# Shaping a nanobody against a YCII-related domain

A tyrosine ends the chain of this target, a YCII-related domain-containing protein from Sordariomycetes. The starting nanobody met that aromatic ring, a helical face and a nearby loop. All structures and binding effects here are computed estimates that only experiments could confirm.

Target: MPGQNDFLVQIPDQENALQKRMANIGAHLAHNKPLLEQGTLILSGPTLTRHPDTPAEGLSITGSVLILRTGTEEEVRRMLAKDPLAKVGVWNMDRVTVTPYRCGLWRPY

Starting nanobody, numbered sequentially: QVQLQESGGGLVQAGGSLRLSCAASGTINYILMTGWYRQAPGKERELVASINLGGITDYADSVKGRFTISRDNAKNTVYLQMNSLKPEDTAVYYCAVRAIVSLDRLTWGDYWGQGTQVTVSS

The two are predicted to dock like this:
């Protein structure tokens, strides 16, 4: 759509949020599926303290990074507030950063 | 653990069609992305097509308009329809998934199938 902008979003998790994140990851994915379909969500994934040493090691998640394509930062913040991870208190919404961004080079998975 | 089984490969004449299938089994909570890759002798493995959780597809330029990726979520199966095949499509085709396979530790992994040979004769 004309008038669309990219925004880089960084969101730390609340302390001790991992159990709650695990319980709500399904709802989070279901919420984001239509955003992917619409082209609004460009990229999403967890941030980590470190990469795991083995495939069986669980992820040491510290938060999330997203790239959202929409019109304004206010729209970004409204979208984030509706995410199950925001609603149940996994994301620390007081520490969200939203940075204007321009997607340059990118390779799909 | 996740296991991927490709099928549908074989020998086909140029201009023909094949449909590859990738069936996923084992303990899978969520599949985030599925891709088809190929590797011809003496060449590096290349991405051919992918489909993500939202149904967004992407294709290598060399196959656009000829190949179609699709999925059947009820069967945990992803397909690659290959039409108008050319000798340069000859390769071993692999499926790969990025999946969440344990909710109690939130284990994420990339898993690969063993591959299926596609040979296109001129």
């Amino acid at each position: 759509m004309p008038g669309q902008n990219d925004f880089l979003v960084q969101i730390p998790d609340q302390e001790n949020a991992l159990q709650k994140r695990m319980a709500n990851i399904g709802a989070h994915l279901a919420h984001n599926k239509p955003l992917l379909e619409q082209g609004t969500l460009i990229l999403s994934g967890p941030t980590l303290t470190r990469h795991p040493d083995t495939p069986a090691e669980g992820l040491s998640i510290t938060g999330s990074v997203l790239i959202l394509r929409t019109g304004t930062e206010e729209e970004v913040r409204r979208m984030l507030a509706k995410d199950p991870l925001a609603k149940v208190g996994v994301w620390n919404m007081d520490r969200v950063t939203v940075t204007p961004y321009r997607c340059g080079l990118w390779r799909p998975y | 653990q996740v296991q991927l089984q490709e099928s549908g490969g074989g020998l086909v004449q140029a201009g023909g069609s094949l449909r590859l299938s990738c069936a996923a089994s084992g303990t899978i909570n969520y599949i985030l992305m599925t891709g088809w890759y190929r590797q011809a002798p003496g060449k590096e493995r290349e991405l051919v097509a992918s489909i993500n959780l939202g149904g967004i597809t992407d294709y290598a330029d060399s196959v656009k308009g000829r190949f179609t990726i699709s999925r059947d979520n009820a069967k945990n199966t992803v397909y690659l329809q290959m039409n108008s095949l050319k000798p340069e499509d000859t390769a071993v085709y692999y499926c790969a998934v990025r999946a969440i396979v344990s909710l109690d530790r939130l284990t994420w992994g990339d898993y690969w199938g063993q591959g299926t040979q596609v040979t296109v004769s001129s």

Each design added replacements to the best nanobody so far, called the baseline.

## CDR3 and CDR2 along the loop and helices

The first design combined Leu103Thr and Arg105Lys in CDR3. Leu103 had grazed target Met22 and Ile25, and Arg105 the loop at Ala56, Gly58 and Leu59. Predicted affinity rose, making this the baseline. Lys105 hydrogen-bonded to target Ala56's backbone and rested on Gly58, while Thr103 brushed Met22. Binder Leu106 lost target Ile61 but gained a backbone hydrogen bond with Leu59, suggesting a better-anchored CDR3.

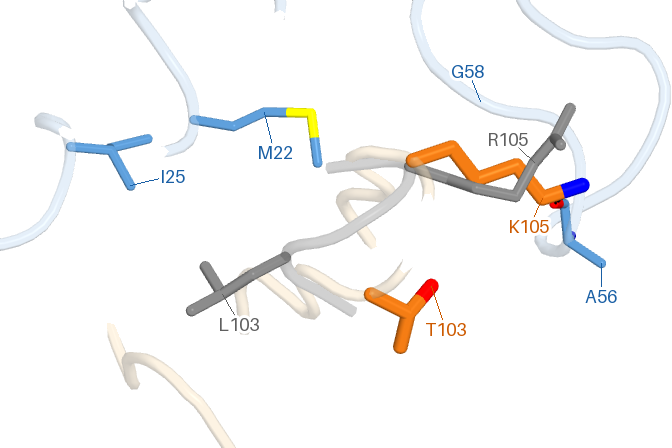
Arg105Lys and Leu103Thr near target Met22, Ile25, Ala56 and Gly58, with old side chains gray, new ones orange and target residues blue. Only one of the repeated predictions is pictured each time, with dashes for its possible hydrogen bonds; the text counts only contacts that most of the models share.

Next came Ser50Asp, Leu53Ala and Thr107Gln. Ser50 had skimmed target Tyr109, Leu53 had nestled against Leu29, Lys33 and Leu36, and Thr107 against Ala56. Predicted affinity fell sharply, and no reliable complex emerged. Shortening Leu53 may have sacrificed hydrophobic contact, though its effect was not isolated.

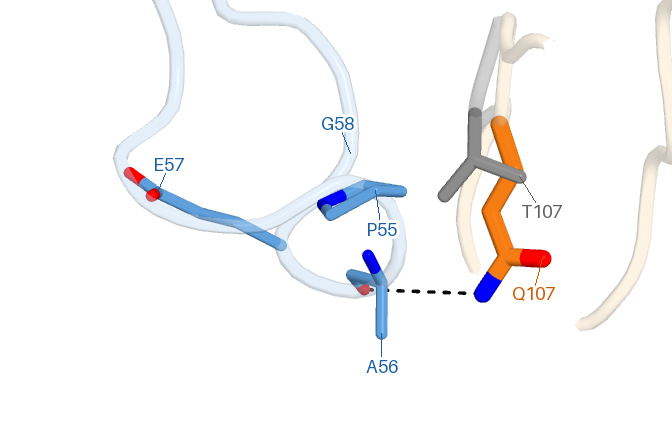
Thr107Gln beside target Pro55, Ala56, Glu57 and Gly58.

Leu53Gln altered the same helix-facing leucine, alongside Asp58Glu and Thr103Tyr, whose original residues met target Pro108 and, lightly, Met22. Again predicted affinity fell steeply, with the binding mode uncertain. Both replacements of Leu53 reduced hydrophobicity, a plausible common cause.

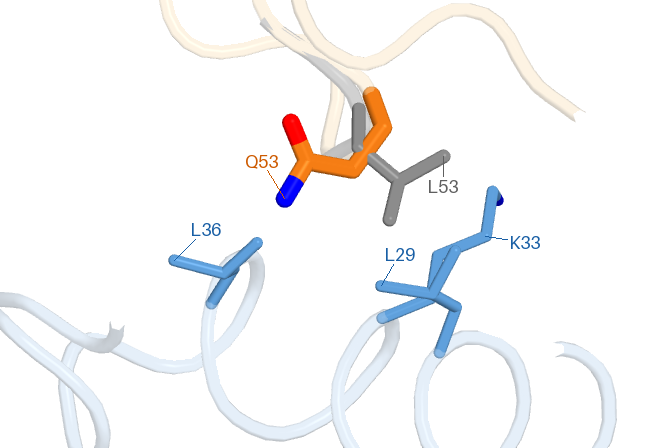
Leu53Gln overlaid on the baseline pose, with target Leu29, Lys33 and Leu36.

Another design joined Met33Ala in CDR1 with Lys105Gln and Trp108Met. Met33 had lain against target Tyr109, Lys105 against Ala56 and Gly58, and Trp108 against Pro46 and Leu59. A rise in predicted affinity made this the new baseline. Ala33 still reached target Tyr109, Met108 kept Pro46, and Gln105 hydrogen-bonded to Gly58's backbone. Binder Leu106 gained target Leu18, while binder Asp58 and Thr107 loosened their contacts. Smaller side chains may have let the surfaces settle together.

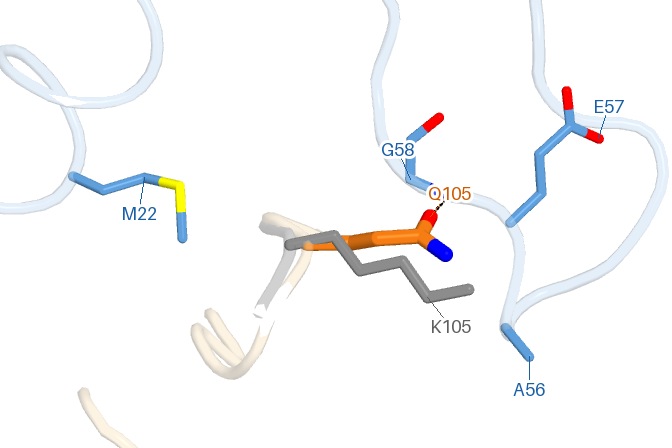
Lys105Gln near target Met22, Ala56, Glu57 and Gly58.

## Across the three CDRs

Tyr30Phe, Gly54His and Thr103Tyr followed. Tyr30 had covered target Ile25, Gly26 and Leu29, Gly54 had skirted Lys33, Leu36 and Glu37, and Thr103 had grazed Met22. The fall in predicted affinity was large, leaving no trustworthy pose. Histidine may have crowded the space beside the helix, but the other replacements could also have contributed.

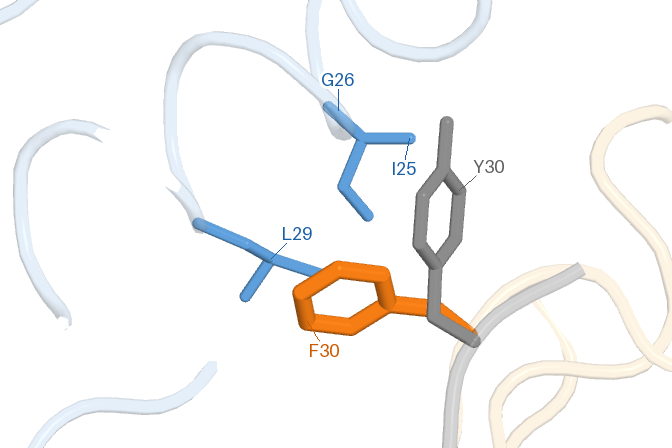
Tyr30Phe superimposed on the baseline pose, with target Ile25, Gly26 and Leu29.

Ala96Phe changed a residue with no steady target contact, while Met108Trp restored the original ring facing target Pro46. Predicted affinity fell a long way. Phe96 reached target Tyr109 and Trp108 regained Leu59, but binder Ile100 lost target Ile25. The extra bulk may have displaced CDR3 despite adding contacts.

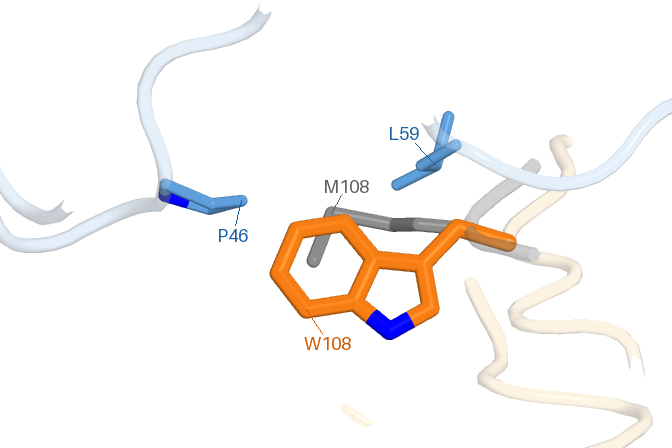
Met108Trp beside target Pro46 and Leu59.

Met108Trp was then tried with Asp104Pro and Gln105Lys. Asp104 had brushed target Met22, and Gln105 had hydrogen-bonded to Gly58. The result was a steep fall in predicted affinity. Trp108 again reached target Leu59 and binder Thr107 gained Pro55, but Pro104 made no lasting contact, Lys105 lacked the hydrogen bond, and binder Leu106 left target Leu18. Proline may have constrained CDR3 unfavorably, although the tryptophan was shared with the previous setback.

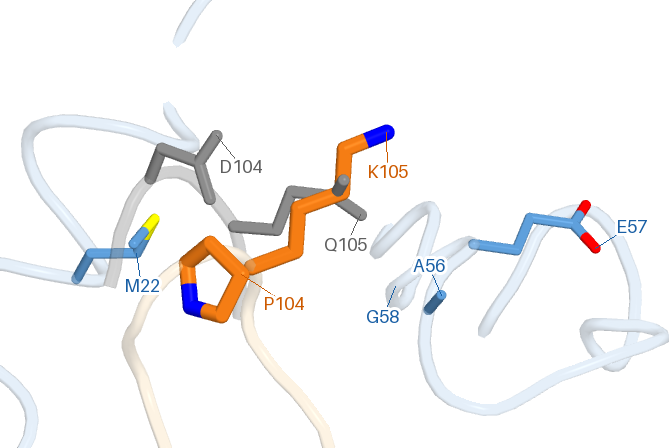
Gln105Lys and Asp104Pro near target Met22, Ala56, Glu57 and Gly58.

## CDR1 and the terminal tyrosine

Leu32Phe, Ala33Asp and Ile56Leu changed residues that met target Leu29, Tyr109 and, faintly, Leu36, respectively. Predicted affinity fell heavily, and the nanobody could not be placed with confidence. Burying a carboxylate against the tyrosine could be costly, as could enlarging position 32.

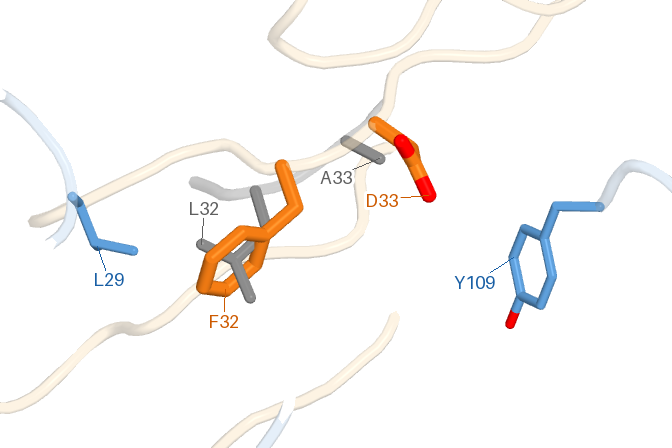
Leu32Phe and Ala33Asp with target Leu29 and Tyr109.

The next design carried Tyr30Asp, Ala33Ile and Ser102Arg. Tyr30 had spanned target Ile25, Gly26 and Leu29, Ala33 had met Tyr109, and Ser102 had skimmed Met22. Here predicted affinity fell. Asp30 retained only target Leu29, Ile33 kept Tyr109, and Arg102 lay along Met22 and Ile25. Binder Leu47, Asp58 and Leu106 also gained contacts, but perhaps too little to offset losing the ring's broad cover of the helix.

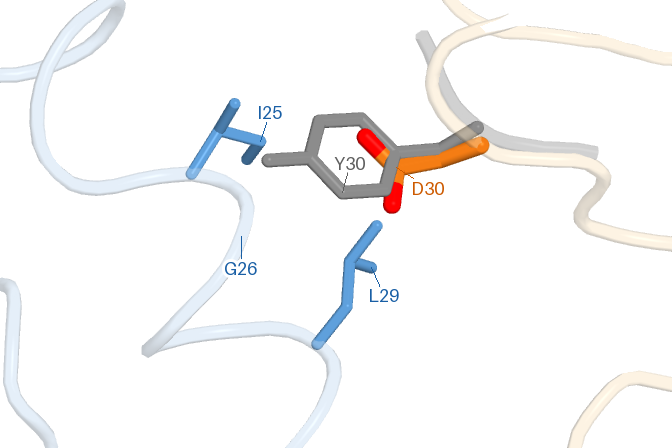
Tyr30Asp facing target Ile25, Gly26 and Leu29.

Gly35Phe and Ser50His placed rings where small residues had bordered target Tyr109. Predicted affinity held about level, so the baseline stayed. Both rings pressed on target Tyr109, and His50 also reached Pro108. This corner apparently had room for them without rewarding the added contact.

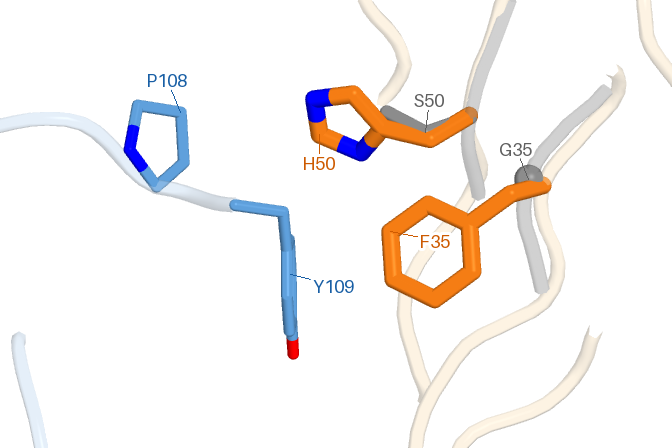
Ser50His and Gly35Phe beside target Pro108 and Tyr109.

## Around target Met22 and the CDR2 edge

Thr103Tyr and Asp104Tyr enlarged two residues grazing target Met22, while Gln105Met changed the hydrogen-bond partner of target Gly58. Together they produced a fall in predicted affinity. Neither tyrosine did more than brush target Met22. Met105 lay against Glu57 and Gly58 without the hydrogen bond, and binder Leu106 lost target Leu18. The added hydrophobic surface probably found little to bury against.

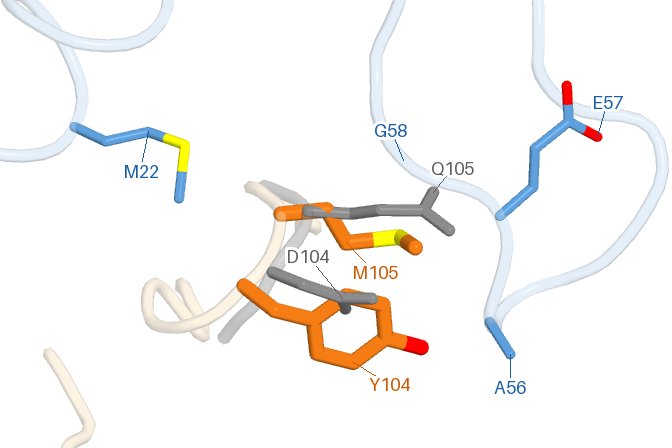
Gln105Met and Asp104Tyr near target Met22, Ala56, Glu57 and Gly58.

Thr34Asp, Gly54Lys and Asp104Asn each changed a light contact, with target Tyr109, the Lys33 to Glu37 stretch and Met22, respectively. Predicted affinity fell drastically, with no dependable pose. Like histidine earlier, lysine may have been too large for position 54, though the new charge at 34 was also suspect.

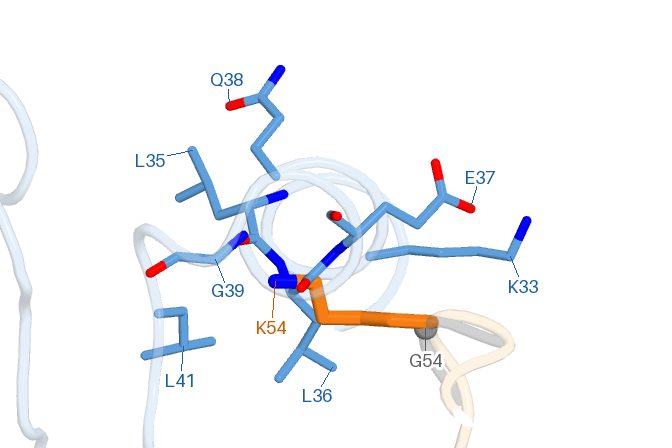
Gly54Lys overlaid on the baseline pose, near target Lys33, Leu36 and Glu37.

Ile56Arg, Ser102Leu and Gln105Lys came next. Ile56 had grazed target Leu36, Ser102 had skimmed Met22, and Gln105 had hydrogen-bonded to Gly58. With these, predicted affinity rose, and all three entered the baseline. Arg56 reached target Trp106, Leu102 settled on Met22, and framework Leu47 gained Tyr109. Arginine often pairs well with aromatic rings, and leucine with methionine. These gains may have outweighed losing the hydrogen bond at 105 and binder Leu106's contact with target Leu18.

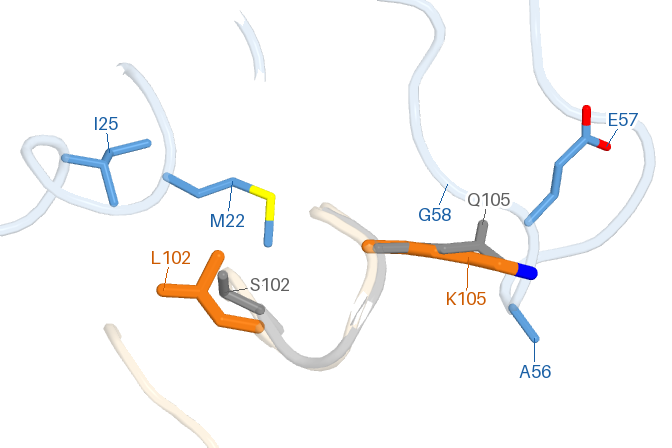
Gln105Lys and Ser102Leu near target Met22, Ile25, Ala56, Glu57 and Gly58.

In CDR3, Arg98Lys, Val101Thr and Asp104Ser were combined. Arg98 had brushed target Tyr109, Val101 had no steady partner, and Asp104 had grazed Gln19 and Met22. Predicted affinity barely moved, and the baseline stood. Lys98 sat closer against target Tyr109, while the other positions remained peripheral, which probably explains their tolerance.

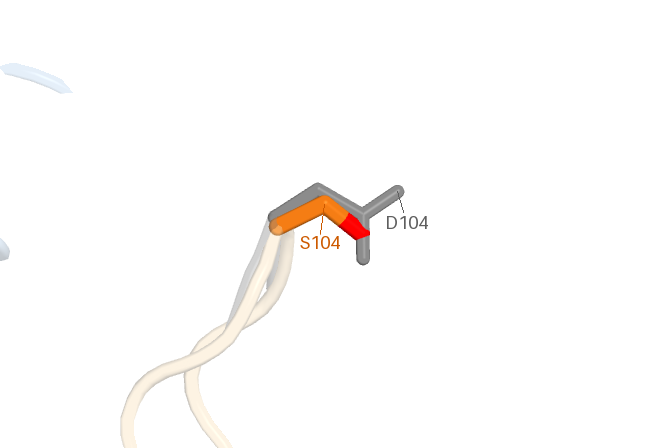
Asp104Ser, with no target residue close enough to be drawn.

Ser50Val and Gly54Lys altered CDR2 residues lightly touching target Tyr109 and the Lys33 to Glu37 stretch. A large fall in predicted affinity followed. Val50 met target Tyr109 and Lys54 met Glu37, but binder Leu53 lost target Lys33 and Leu36, and binder Leu47 lost Tyr109. A side chain at 54 may have pushed CDR2 off the helix, consistent with both earlier designs that replaced this glycine.

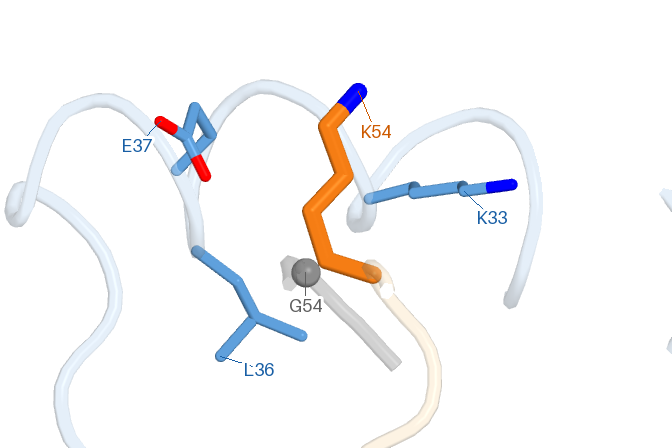
Gly54Lys beside target Lys33, Leu36 and Glu37.

Lys105Gly and Thr107Ala trimmed residues that had rested on target Gly58 and skirted the Pro55 to Leu59 loop. Predicted affinity was essentially unchanged, and neither was kept. Gly105 only grazed target Met22, but Ala107 met Ala56, and binder Leu106 and Tyr111 gained target Ile25 and Pro55. Closer packing nearby may have compensated for the missing lysine.

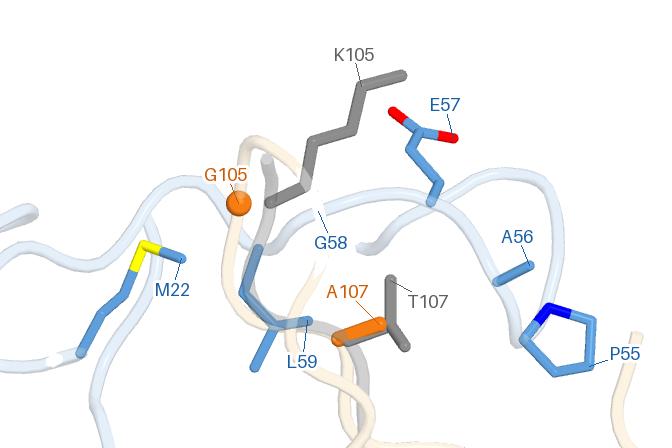
Thr107Ala and Lys105Gly near target Met22 and the loop from Pro55 to Leu59.

## What the target wants

The best design carried Met33Ala, Ile56Arg, Ser102Leu, Leu103Thr, Arg105Lys and Trp108Met. Its predicted affinity rose far above the starting nanobody's, with moderate confidence in the modelled interface.

Final nanobody: QVQLQESGGGLVQAGGSLRLSCAASGTINYILATGWYRQAPGKERELVASINLGGRTDYADSVKGRFTISRDNAKNTVYLQMNSLKPEDTAVYYCAVRAIVLTDKLTMGDYWGQGTQVTVSS

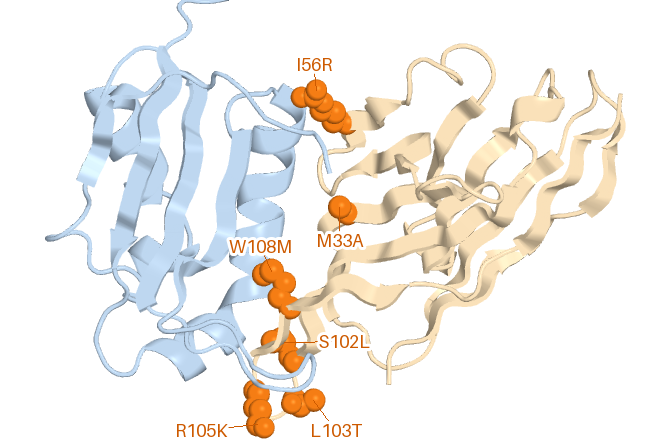
The final complex, with the target pale blue, the nanobody pale orange and changed side chains as orange spheres.

The predictions favor hydrophobic cover of the target's helices: binder Tyr30, Leu32 and Leu53 around target Leu29, Ile100 on Ile25, and Leu102 on Met22. At the target's tail, they favor binder Ala33 and Leu47 against Tyr109, Asp58 against Pro108, and Arg56 against Trp106. Binder Leu106 holds the target loop through a backbone hydrogen bond to Leu59, while a flexible methionine at 108 suits target Pro46. Position 105 appears more forgiving.

Because replacements came in groups, individual preferences remain inferences. The predictions argue against replacing binder Gly54, making Leu53 smaller or polar, putting aspartate at 30, 33 or 34, and adding bulk at 96 or 108 or proline at 104. Extra contacts seem worthwhile only when the existing hold on the helices survives.